Reading a nanobody interface on a PqqD family protein

A phenylalanine on a beta strand is the landmark of this site on a PqqD family protein from an uncultured Acetatifactor species. The starting nanobody lays its CDR3 loop along that strand, pairing backbone with backbone, and reaches onto the neighbouring helices.

Target sequence: MTYKKNNCMEATMLDEETLMLTDSEKETTFILNSMMLFIWNHCDEESFCKEPVEFIRKQFDTDDIEDAEIKNDVQDALTQLLDNEIILRMSNNI

Starting binder: QVQLVESGGGLVQPGGSLRLSCAASGSGYTVLEMGWYRQAPGEQRESVASMASSGTTHYADSVKGRFTISRDNAKNTVALQMNSLKPEDTAVYYCHALMRTKFFIALYWGQGTQVTVSS

This is the structural model for those sequences.
Amino acid sequence: MTYKKNNCMEATMLDEETLMLTDSEKETTFILNSMMLFIWNHCDEESFCKEPVEFIRKQFDTDDIEDAEIKNDVQDALTQLLDNEIILRMSNNI
Amino acid sequence: QVQLVESGGGLVQPGGSLRLSCAASGSGYTVLEMGWYRQAPGEQRESVASMASSGTTHYADSVKGRFTISRDNAKNTVALQMNSLKPEDTAVYYCHALMRTKFFIALYWGQGTQVTVSS
Repeated sequence: MTYKKNNCMEATMLDEETLMLTDSEKETTFILNSMMLFIWNHCDEESFCKEPVEFIRKQFDTDDIEDAEIKNDVQDALTQLLDNEIILRMSNNI
Repeated sequence: QVQLVESGGGLVQPGGSLRLSCAASGSGYTVLEMGWYRQAPGEQRESVASMASSGTTHYADSVKGRFTISRDNAKNTVALQMNSLKPEDTAVYYCHALMRTKFFIALYWGQGTQVTVSS
């Protein structure tokens, strides 16, 4: 399962690690931290979505964090992005 | 998923009172601030009153002494008591909430409730 960015969201980088997203229709604003920004950028990549732990460990200092916790955090992050329509589900069939 | 629902608007004569209420639904968020903005036709949306989770309040100069914001933290609701209403207070009033999760800060808005002050 992969996702795509909702193209109705207007994106502005506030600094190198912080993204602001604005839904002009609902006027909702989100300020994503560095981990959520990373997940948002890779949500359309099957390799990341299937095996996120190695990607997260390469990008962030997670030596003190178990694989299962990283997996749960990525899933929670993707769920929050979906619930707020920041990303959308995609079928990988055909 | 967070939803904000306003209630309590309506038509009132000058000098009258109204009480607006806003309930925030959803879980997994820490509420940082709730409050009210208003927008009259042809005008920009302006801040009316807000309350931070610390209890700190802010009011627009035009409403000080007439409007009082309060929160019920147990119910995630904010209320605006509006006294001594004037025709200039006529607007759509929007509830807003600033919320935080592990991953982002979000600013949510309600659908708005009409307040009309007219003889």

Residues are numbered sequentially along each chain, without an antibody numbering scheme. Nothing here has been measured: every structure and every effect on binding is a model's prediction. All changes are to the binder, and each variant is made from, and compared with, the best design so far.

Variant 1. Binder Lys102 forms a salt bridge with target Asp73, Phe103 nestles against the target's helices, and Ile105 pairs with the backbone of target Ile31. Is K102T+F103I+I105Y predicted to bind more strongly? Result: No, it is predicted to bind far more weakly, and no reliable pose emerges. Losing the charge or the ring could be responsible, but the changes cannot be separated.

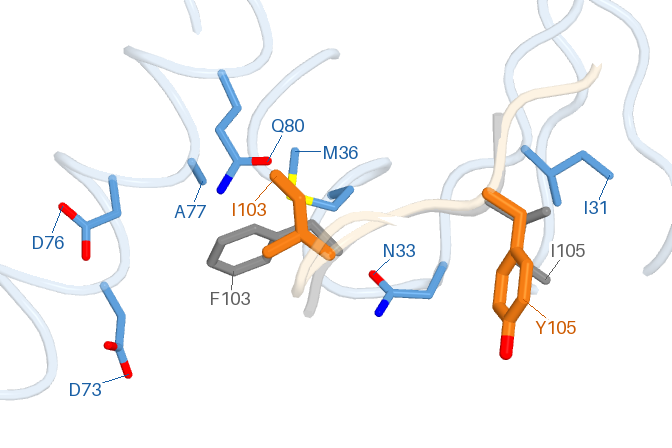
F103I and I105Y near target Ile31, Met36 and Asp73, with old side chains gray, new ones orange and target residues blue. Here and below, any dashes link polar atoms that lie close in one sampled model; the text goes by what most predictions agree on, which may be fewer bonds.

Variant 2. Binder Leu107 makes a backbone hydrogen bond with target Thr29. Is L107H likely to gain or lose affinity? Result: Likely neither; predicted affinity holds. Histidine keeps the bond and adds packing on Thr29, while binder Phe104 loses touch with target Gln80. The backbone seems to matter more here than the side chain. Leucine stays.

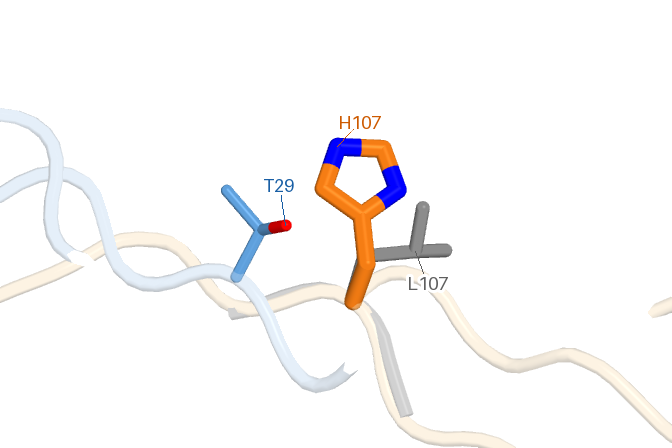
L107H beside target Thr29.

Variant 3. Binder Tyr108 rests on target Thr28 and Phe30 and hydrogen-bonds to Asn84. Would Y108F be a stronger or a weaker candidate? Result: Stronger, the model suggests, and it becomes the best design so far. The ring keeps its packing, and binder Tyr29 now bonds to Asn84. The hydroxyl may be dispensable because another group can take its partner.

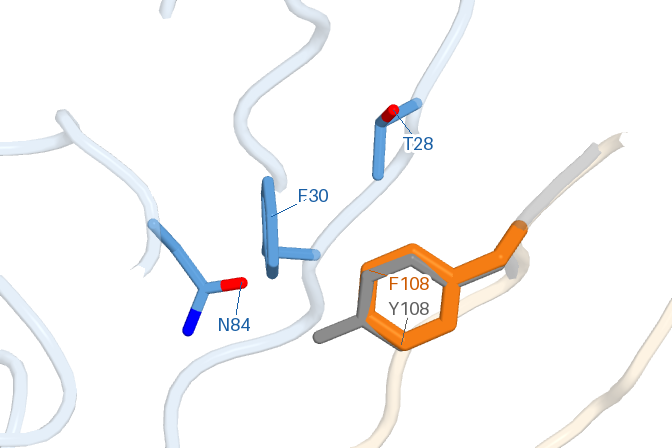
Y108F with target Thr28, Phe30 and Asn84.

Variant 4. Binder Thr101 touches and hydrogen-bonds to target Gln80, while Phe108 lies against target Thr28 and Phe30. How does T101S+F108Y look for binding? Result: Poor; predicted binding deteriorates sharply. Ser101 only grazes Gln80, and Tyr108 packs on Phe30 alone. Undoing the previous gain probably explains part of the loss, and the looser hold on Gln80 may add to it.

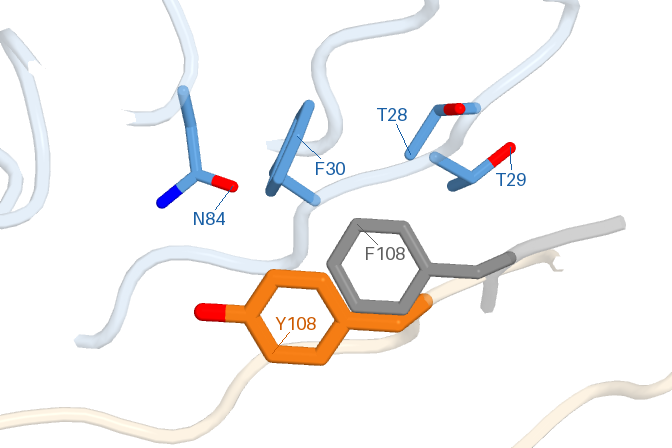
F108Y with target Thr28, Thr29, Phe30 and Asn84.

Variant 5. Binder Lys102 pairs its charge with target Asp73, Phe103 sits among helical residues including target Met36 and Ala77, and Ile105 bonds to target Ile31. Is K102I+F103L+I105L predicted to bind more strongly? Result: No, computed binding is far weaker, with no dependable pose. Hydrophobic character alone apparently cannot replace what the original side chains supply together.

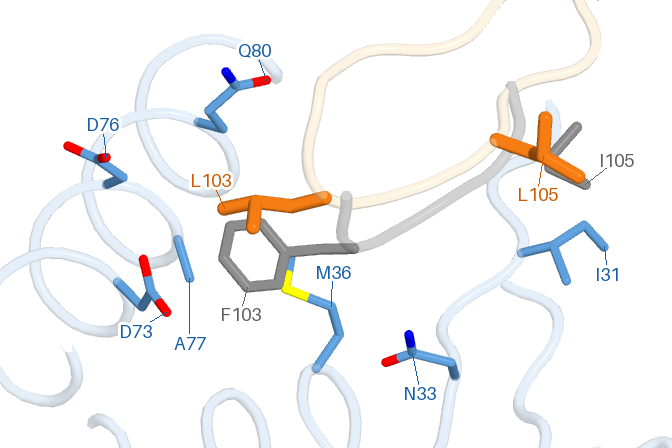
F103L and I105L near target Ile31, Met36 and Ala77.

Variant 6. Binder Tyr29 bonds to target Asn84, Phe103 covers target Met36 and Ala77, and Leu107 pairs with target Thr29. Is Y29N+F103K+L107N likely to gain or lose affinity? Result: It is predicted to lose a great deal, and the model cannot place it with confidence. Putting a charged lysine against nonpolar side chains is one plausible cause, though the asparagines may contribute.

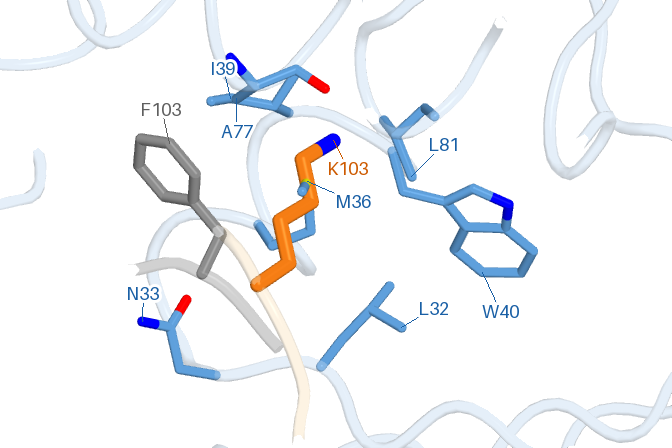
F103K, laid onto the earlier design's pose, among target Leu32, Met36, Ile39, Trp40 and Leu81.

Variant 7. Binder His58, in CDR2, has no lasting target contact; Thr101 holds target Gln80; and Phe104 packs against target Phe30, Leu32, Met36 and Gln80. Would H58Y+T101S+F104M be a stronger or a weaker candidate? Result: Stronger, by prediction, and all three changes carry forward. Tyr58 stays off the target, Ser101 keeps the hydrogen bond, and Met104 retains the nonpolar partners. Binder Tyr29 gains packing on Gln80, and Trp109 a bond to target Glu27. Flexible methionine may fit the hydrophobic patch better, but no change is isolated.

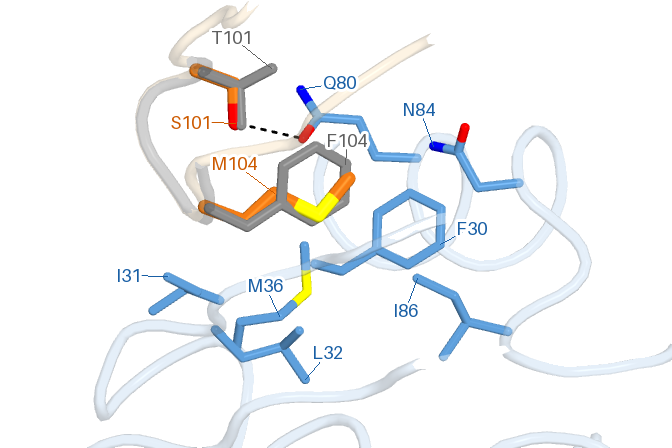
F104M and T101S with target Phe30, Leu32, Met36 and Gln80.

Variant 8. Binder Ser101 hydrogen-bonds to target Gln80, and Ile105 pairs with target Ile31. How does S101T+I105T look for binding? Result: Unremarkable, with predicted binding about unchanged, so neither change is kept. Both bonds persist. Thr101 adds packing on Gln80, but binder Tyr29 loses its own there, as does Lys102 on target Asp73. These shifts may cancel.

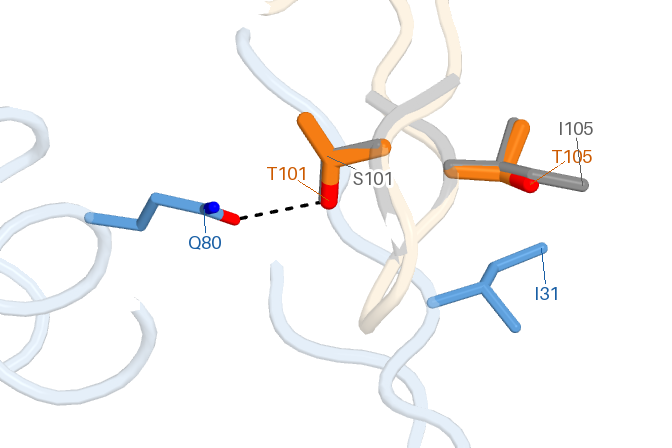
I105T and S101T with target Ile31 and Gln80.

Variant 9. Binder Tyr29 touches target Gln80 and bonds to Asn84, while Phe108 leans on target Phe30 and Asn84. Is Y29F+F108L predicted to bind more strongly? Result: Yes, it appears stronger in the model and becomes the best design so far. Phe29 stays on Gln80, and Leu108 merely brushes target Glu27 and Thr28. Binder Val2 now packs on Phe30 and makes a backbone hydrogen bond to Asn84, while Met104 reaches Gln80. Together, the smaller side chains may make room for the binder's N-terminus.

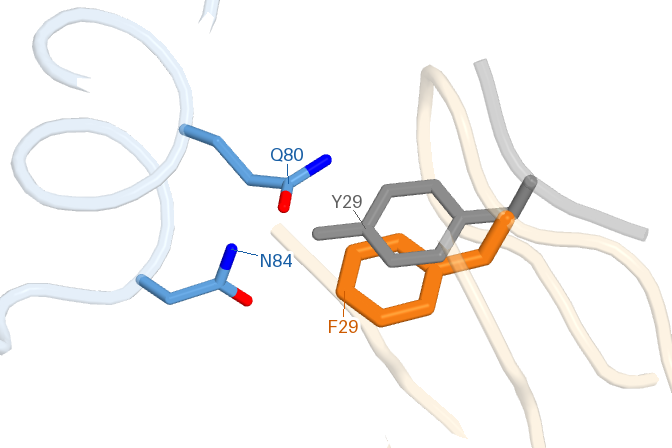
Y29F near target Gln80 and Asn84.

Variant 10. Binder Phe29 and Ser101 both meet target Gln80, and Ile105 pairs with target Ile31. Is F29Y+S101T+I105T likely to gain or lose affinity? Result: Likely to lose it, the model says. Tyr29 trades Gln80 packing for a bond to target Asn84, both threonines keep the existing bonds, and binder Trp109 loses its backbone pairing with target Glu27. Since the threonines are neutral together in variant 8, suspicion falls on the tyrosine hydroxyl.

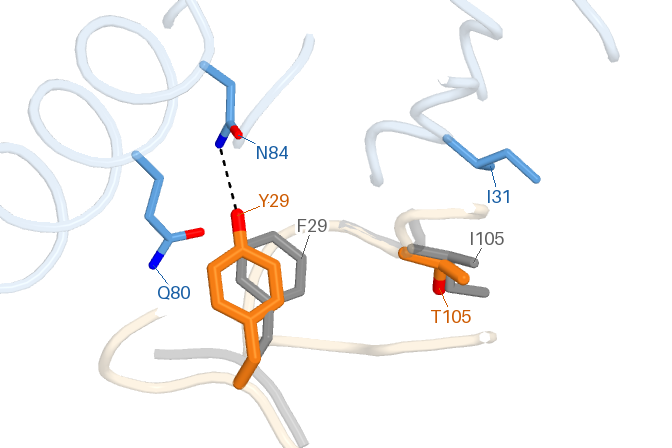
I105T and F29Y with target Ile31, Gln80 and Asn84.

Variant 11. Binder Ser101 bonds to target Gln80; Phe103 contacts target Met36, Asp73, Asp76 and Ala77; and Leu108 hardly meets the target. Would S101T+F103M+L108Y be a stronger or a weaker candidate? Result: Far weaker, by prediction. Thr101 adds packing on Gln80, but Met103 leaves Asp76 and Ala77 for target Asn33 and Met35. Tyr108 takes target Phe30 and Asn84, which binder Val2 loses. Both the missing ring at 103 and the displaced Val2 could be costly.

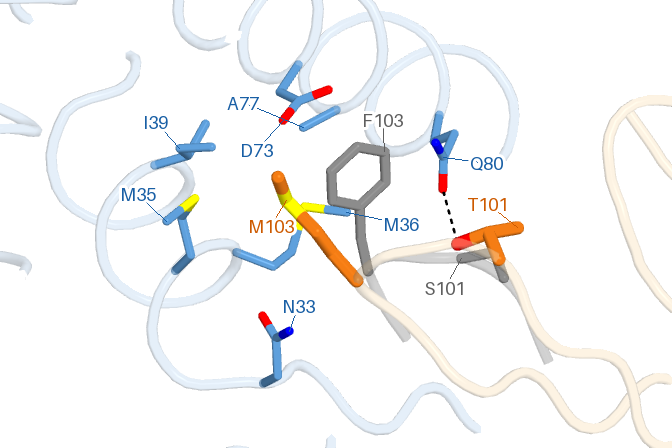
F103M and S101T near target Asn33, Met35, Met36 and Gln80.

Variant 12. Binder Ala106 sets its methyl group against target Phe30. How does A106L look for binding? Result: Poor; modelled binding deteriorates. Leucine still touches Phe30, but binder Val2 loses both that ring and target Asn84. The larger side chain probably crowds a space that alanine can share.

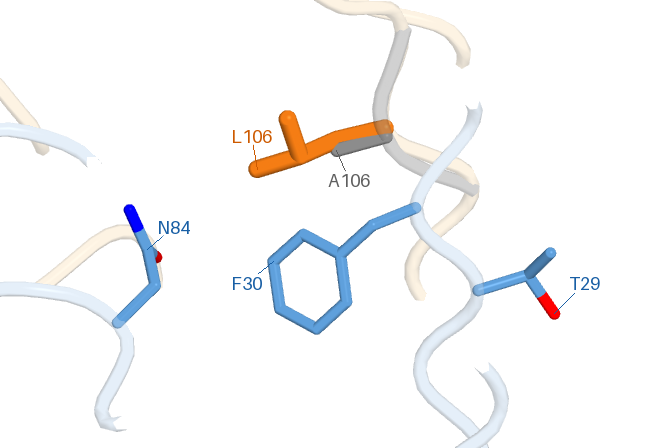
A106L with target Thr29, Phe30 and Asn84.

Variant 13. Binder Phe29 rests on target Gln80, Lys102 bridges to target Asp73, and Leu108 skims target Glu27 and Thr28. Is F29R+K102R+L108Q predicted to bind more strongly? Result: No, predicted binding is far weaker, and the pose is uncertain. Arginine preserves the charge at 102, so that charge seems insufficient by itself, but there are no trustworthy contacts to explain the loss.

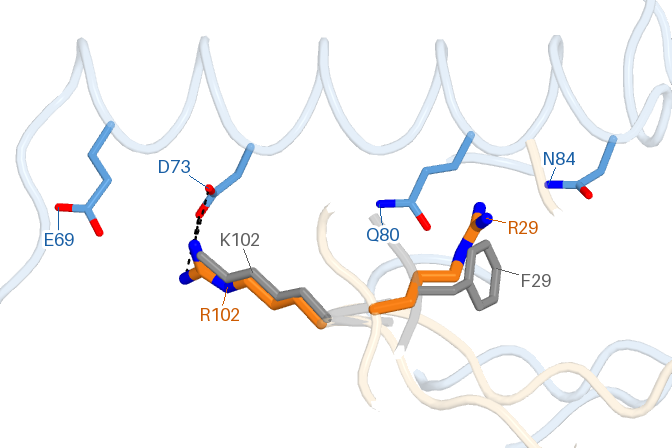
K102R and F29R with target Glu69, Asp73, Gln80 and Asn84.

Variant 14. Binder Phe103 lies against the target's helices, and Ala106 against target Phe30. Is F103R+A106S likely to gain or lose affinity? Result: A large loss is predicted, without a convincing pose. Target Asp73 and Asp76 might seem to invite arginine, but Met36 and Ala77 probably prefer a nonpolar ring. Serine's share is unknown.

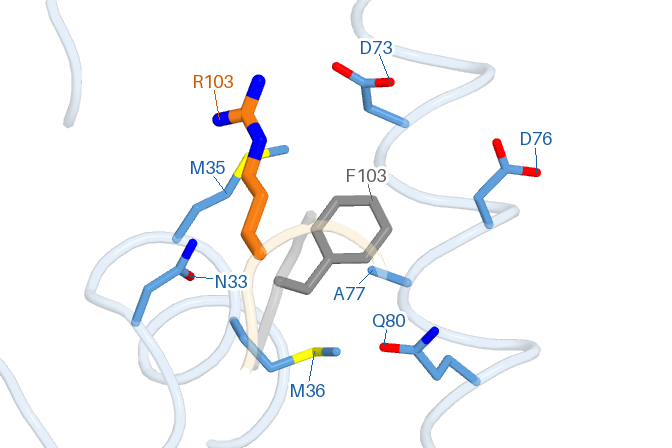
F103R, laid onto the earlier design's pose, near target Met36, Asp73, Asp76 and Ala77.

Variant 15. Binder Gly28, in CDR1, scarcely reaches target Gln80, and Leu108 lightly touches target Glu27 and Thr28. Would G28F+L108I be a stronger or a weaker candidate? Result: Neither; it is computed to be about equivalent and is not kept. Phe28 spreads over target Asp76, Thr79 and Gln80, and Ile108 packs on Thr28. Binder Trp109 loses its backbone bond to Glu27, perhaps offsetting the added contact.

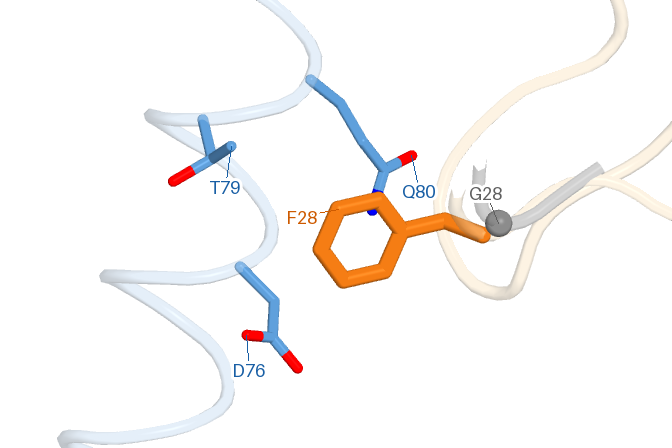
G28F with target Asp76, Thr79 and Gln80.

Variant 16. Binder Ser27 and Gly28 just graze target Gln80, while Leu107 pairs with target Thr29. How does S27F+G28L+L107V look for binding? Result: Unremarkable; predicted binding holds, and the best design so far stands. Phe27 meets target Thr79 and makes a backbone bond to Gln80, Leu28 touches target Asp76, and Val107 keeps the pairing. Binder Trp109 again loses its backbone bond, so extra CDR1 contact may come at a price.

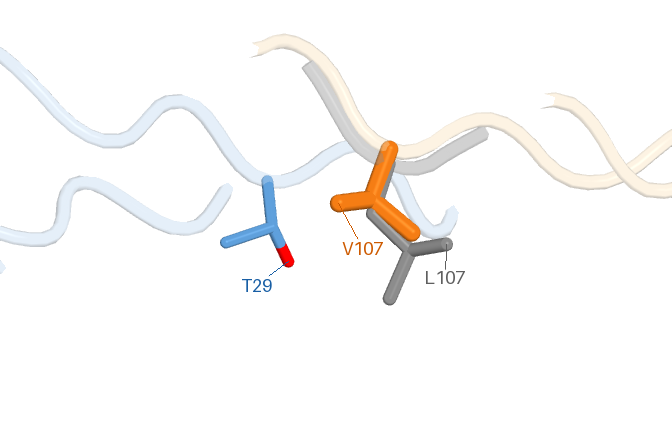
L107V beside target Thr29.

Variant 17. Binder Ile105 holds target Ile31 backbone to backbone. Is I105T alone predicted to bind more strongly? Result: No, it appears comparable in the model, and isoleucine stays. Threonine keeps the same bond. Both residues are beta-branched and suit strands, which may be why either serves.

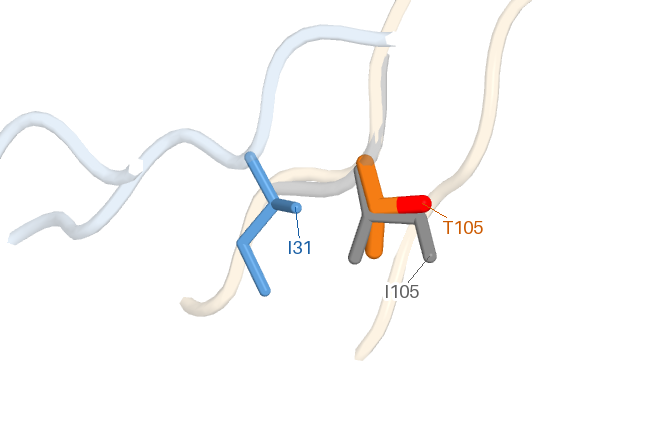
I105T beside target Ile31.

Variant 18. Binder Ser101 bonds to target Gln80, and Phe103 both packs on the helices and pairs with the backbone of target Asn33. Is S101P+F103L likely to gain or lose affinity? Result: Predicted affinity falls steeply, and no credible pose remains. Proline removes a hydroxyl and constrains the loop, while leucine offers less surface than a ring. Either could be responsible.

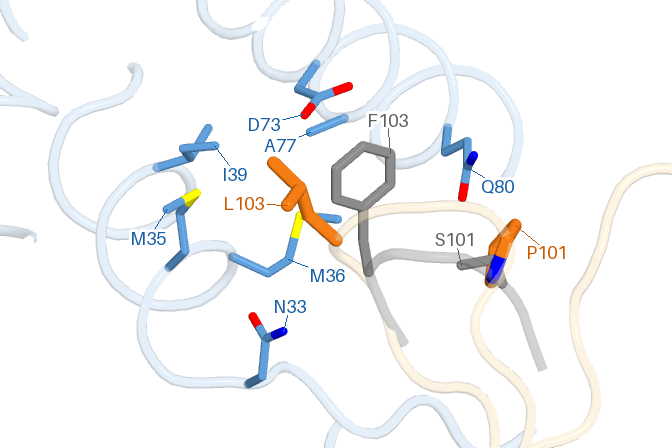
F103L and S101P near target Asn33, Met36, Ala77 and Gln80.

Variant 19. Binder Gly28 has only glancing contact with target Gln80, and Ala106 sits on target Phe30. Would G28A+A106N be a stronger or a weaker candidate? Result: Far weaker, the model predicts. Ala28 makes no steady contact, and Asn106 stays on Phe30. Binder Val2 loses its contacts, and Trp109 its backbone bond. The resemblance to A106L suggests crowding at 106, although G28A may contribute.

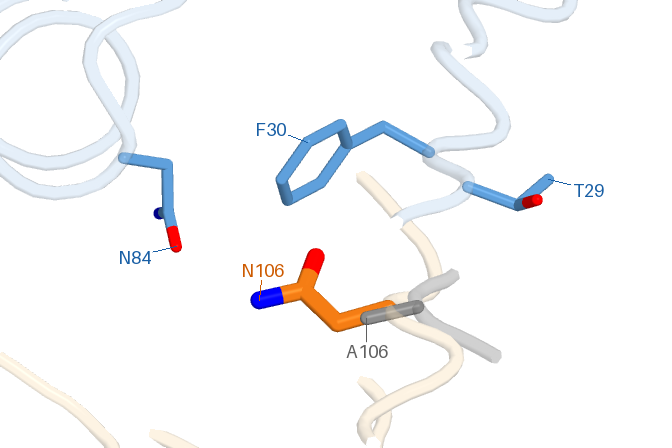
A106N with target Thr29, Phe30 and Asn84.

The best design overall is variant 9, which carries Y29F+H58Y+T101S+F104M+Y108L relative to the start. It is predicted to bind far better than the starting nanobody, with a confidently modelled interface.

Final binder: QVQLVESGGGLVQPGGSLRLSCAASGSGFTVLEMGWYRQAPGEQRESVASMASSGTTYYADSVKGRFTISRDNAKNTVALQMNSLKPEDTAVYYCHALMRSKFMIALLWGQGTQVTVSS

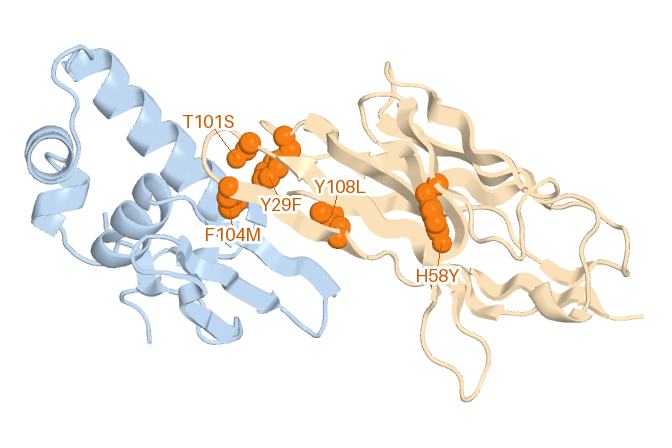
The whole final complex, with the target pale blue, the binder pale orange and the side chains that differ from the start as orange spheres.

The predictions favor a binder that extends the target's sheet, pairing the backbones of binder positions 103, 105, 107 and 109 with target Asn33, Ile31, Thr29 and Glu27, respectively. Side chains have some freedom at 105, which tolerates threonine, and at 107, which tolerates histidine or valine. Salt bridges flank this strand, from binder Lys102 to target Asp73 and from binder Arg45 to target Glu27.

Toward the helices, the predictions favor keeping binder Phe103: every variant replacing it fares far worse, though each also carries other changes. The favored design puts methionine at 104 against target Phe30, Leu32, Met36 and Ile86, and meets target Gln80 with phenylalanine at 29 and a small hydroxyl side chain at 101.

Around target Phe30, the predictions favor alanine at binder position 106 and an aliphatic residue at 108, apparently leaving room for binder Val2. They argue against larger residues at 106 and against tyrosine at 108 and probably at 29, and they show no net gain from bulk at binder positions 27 and 28.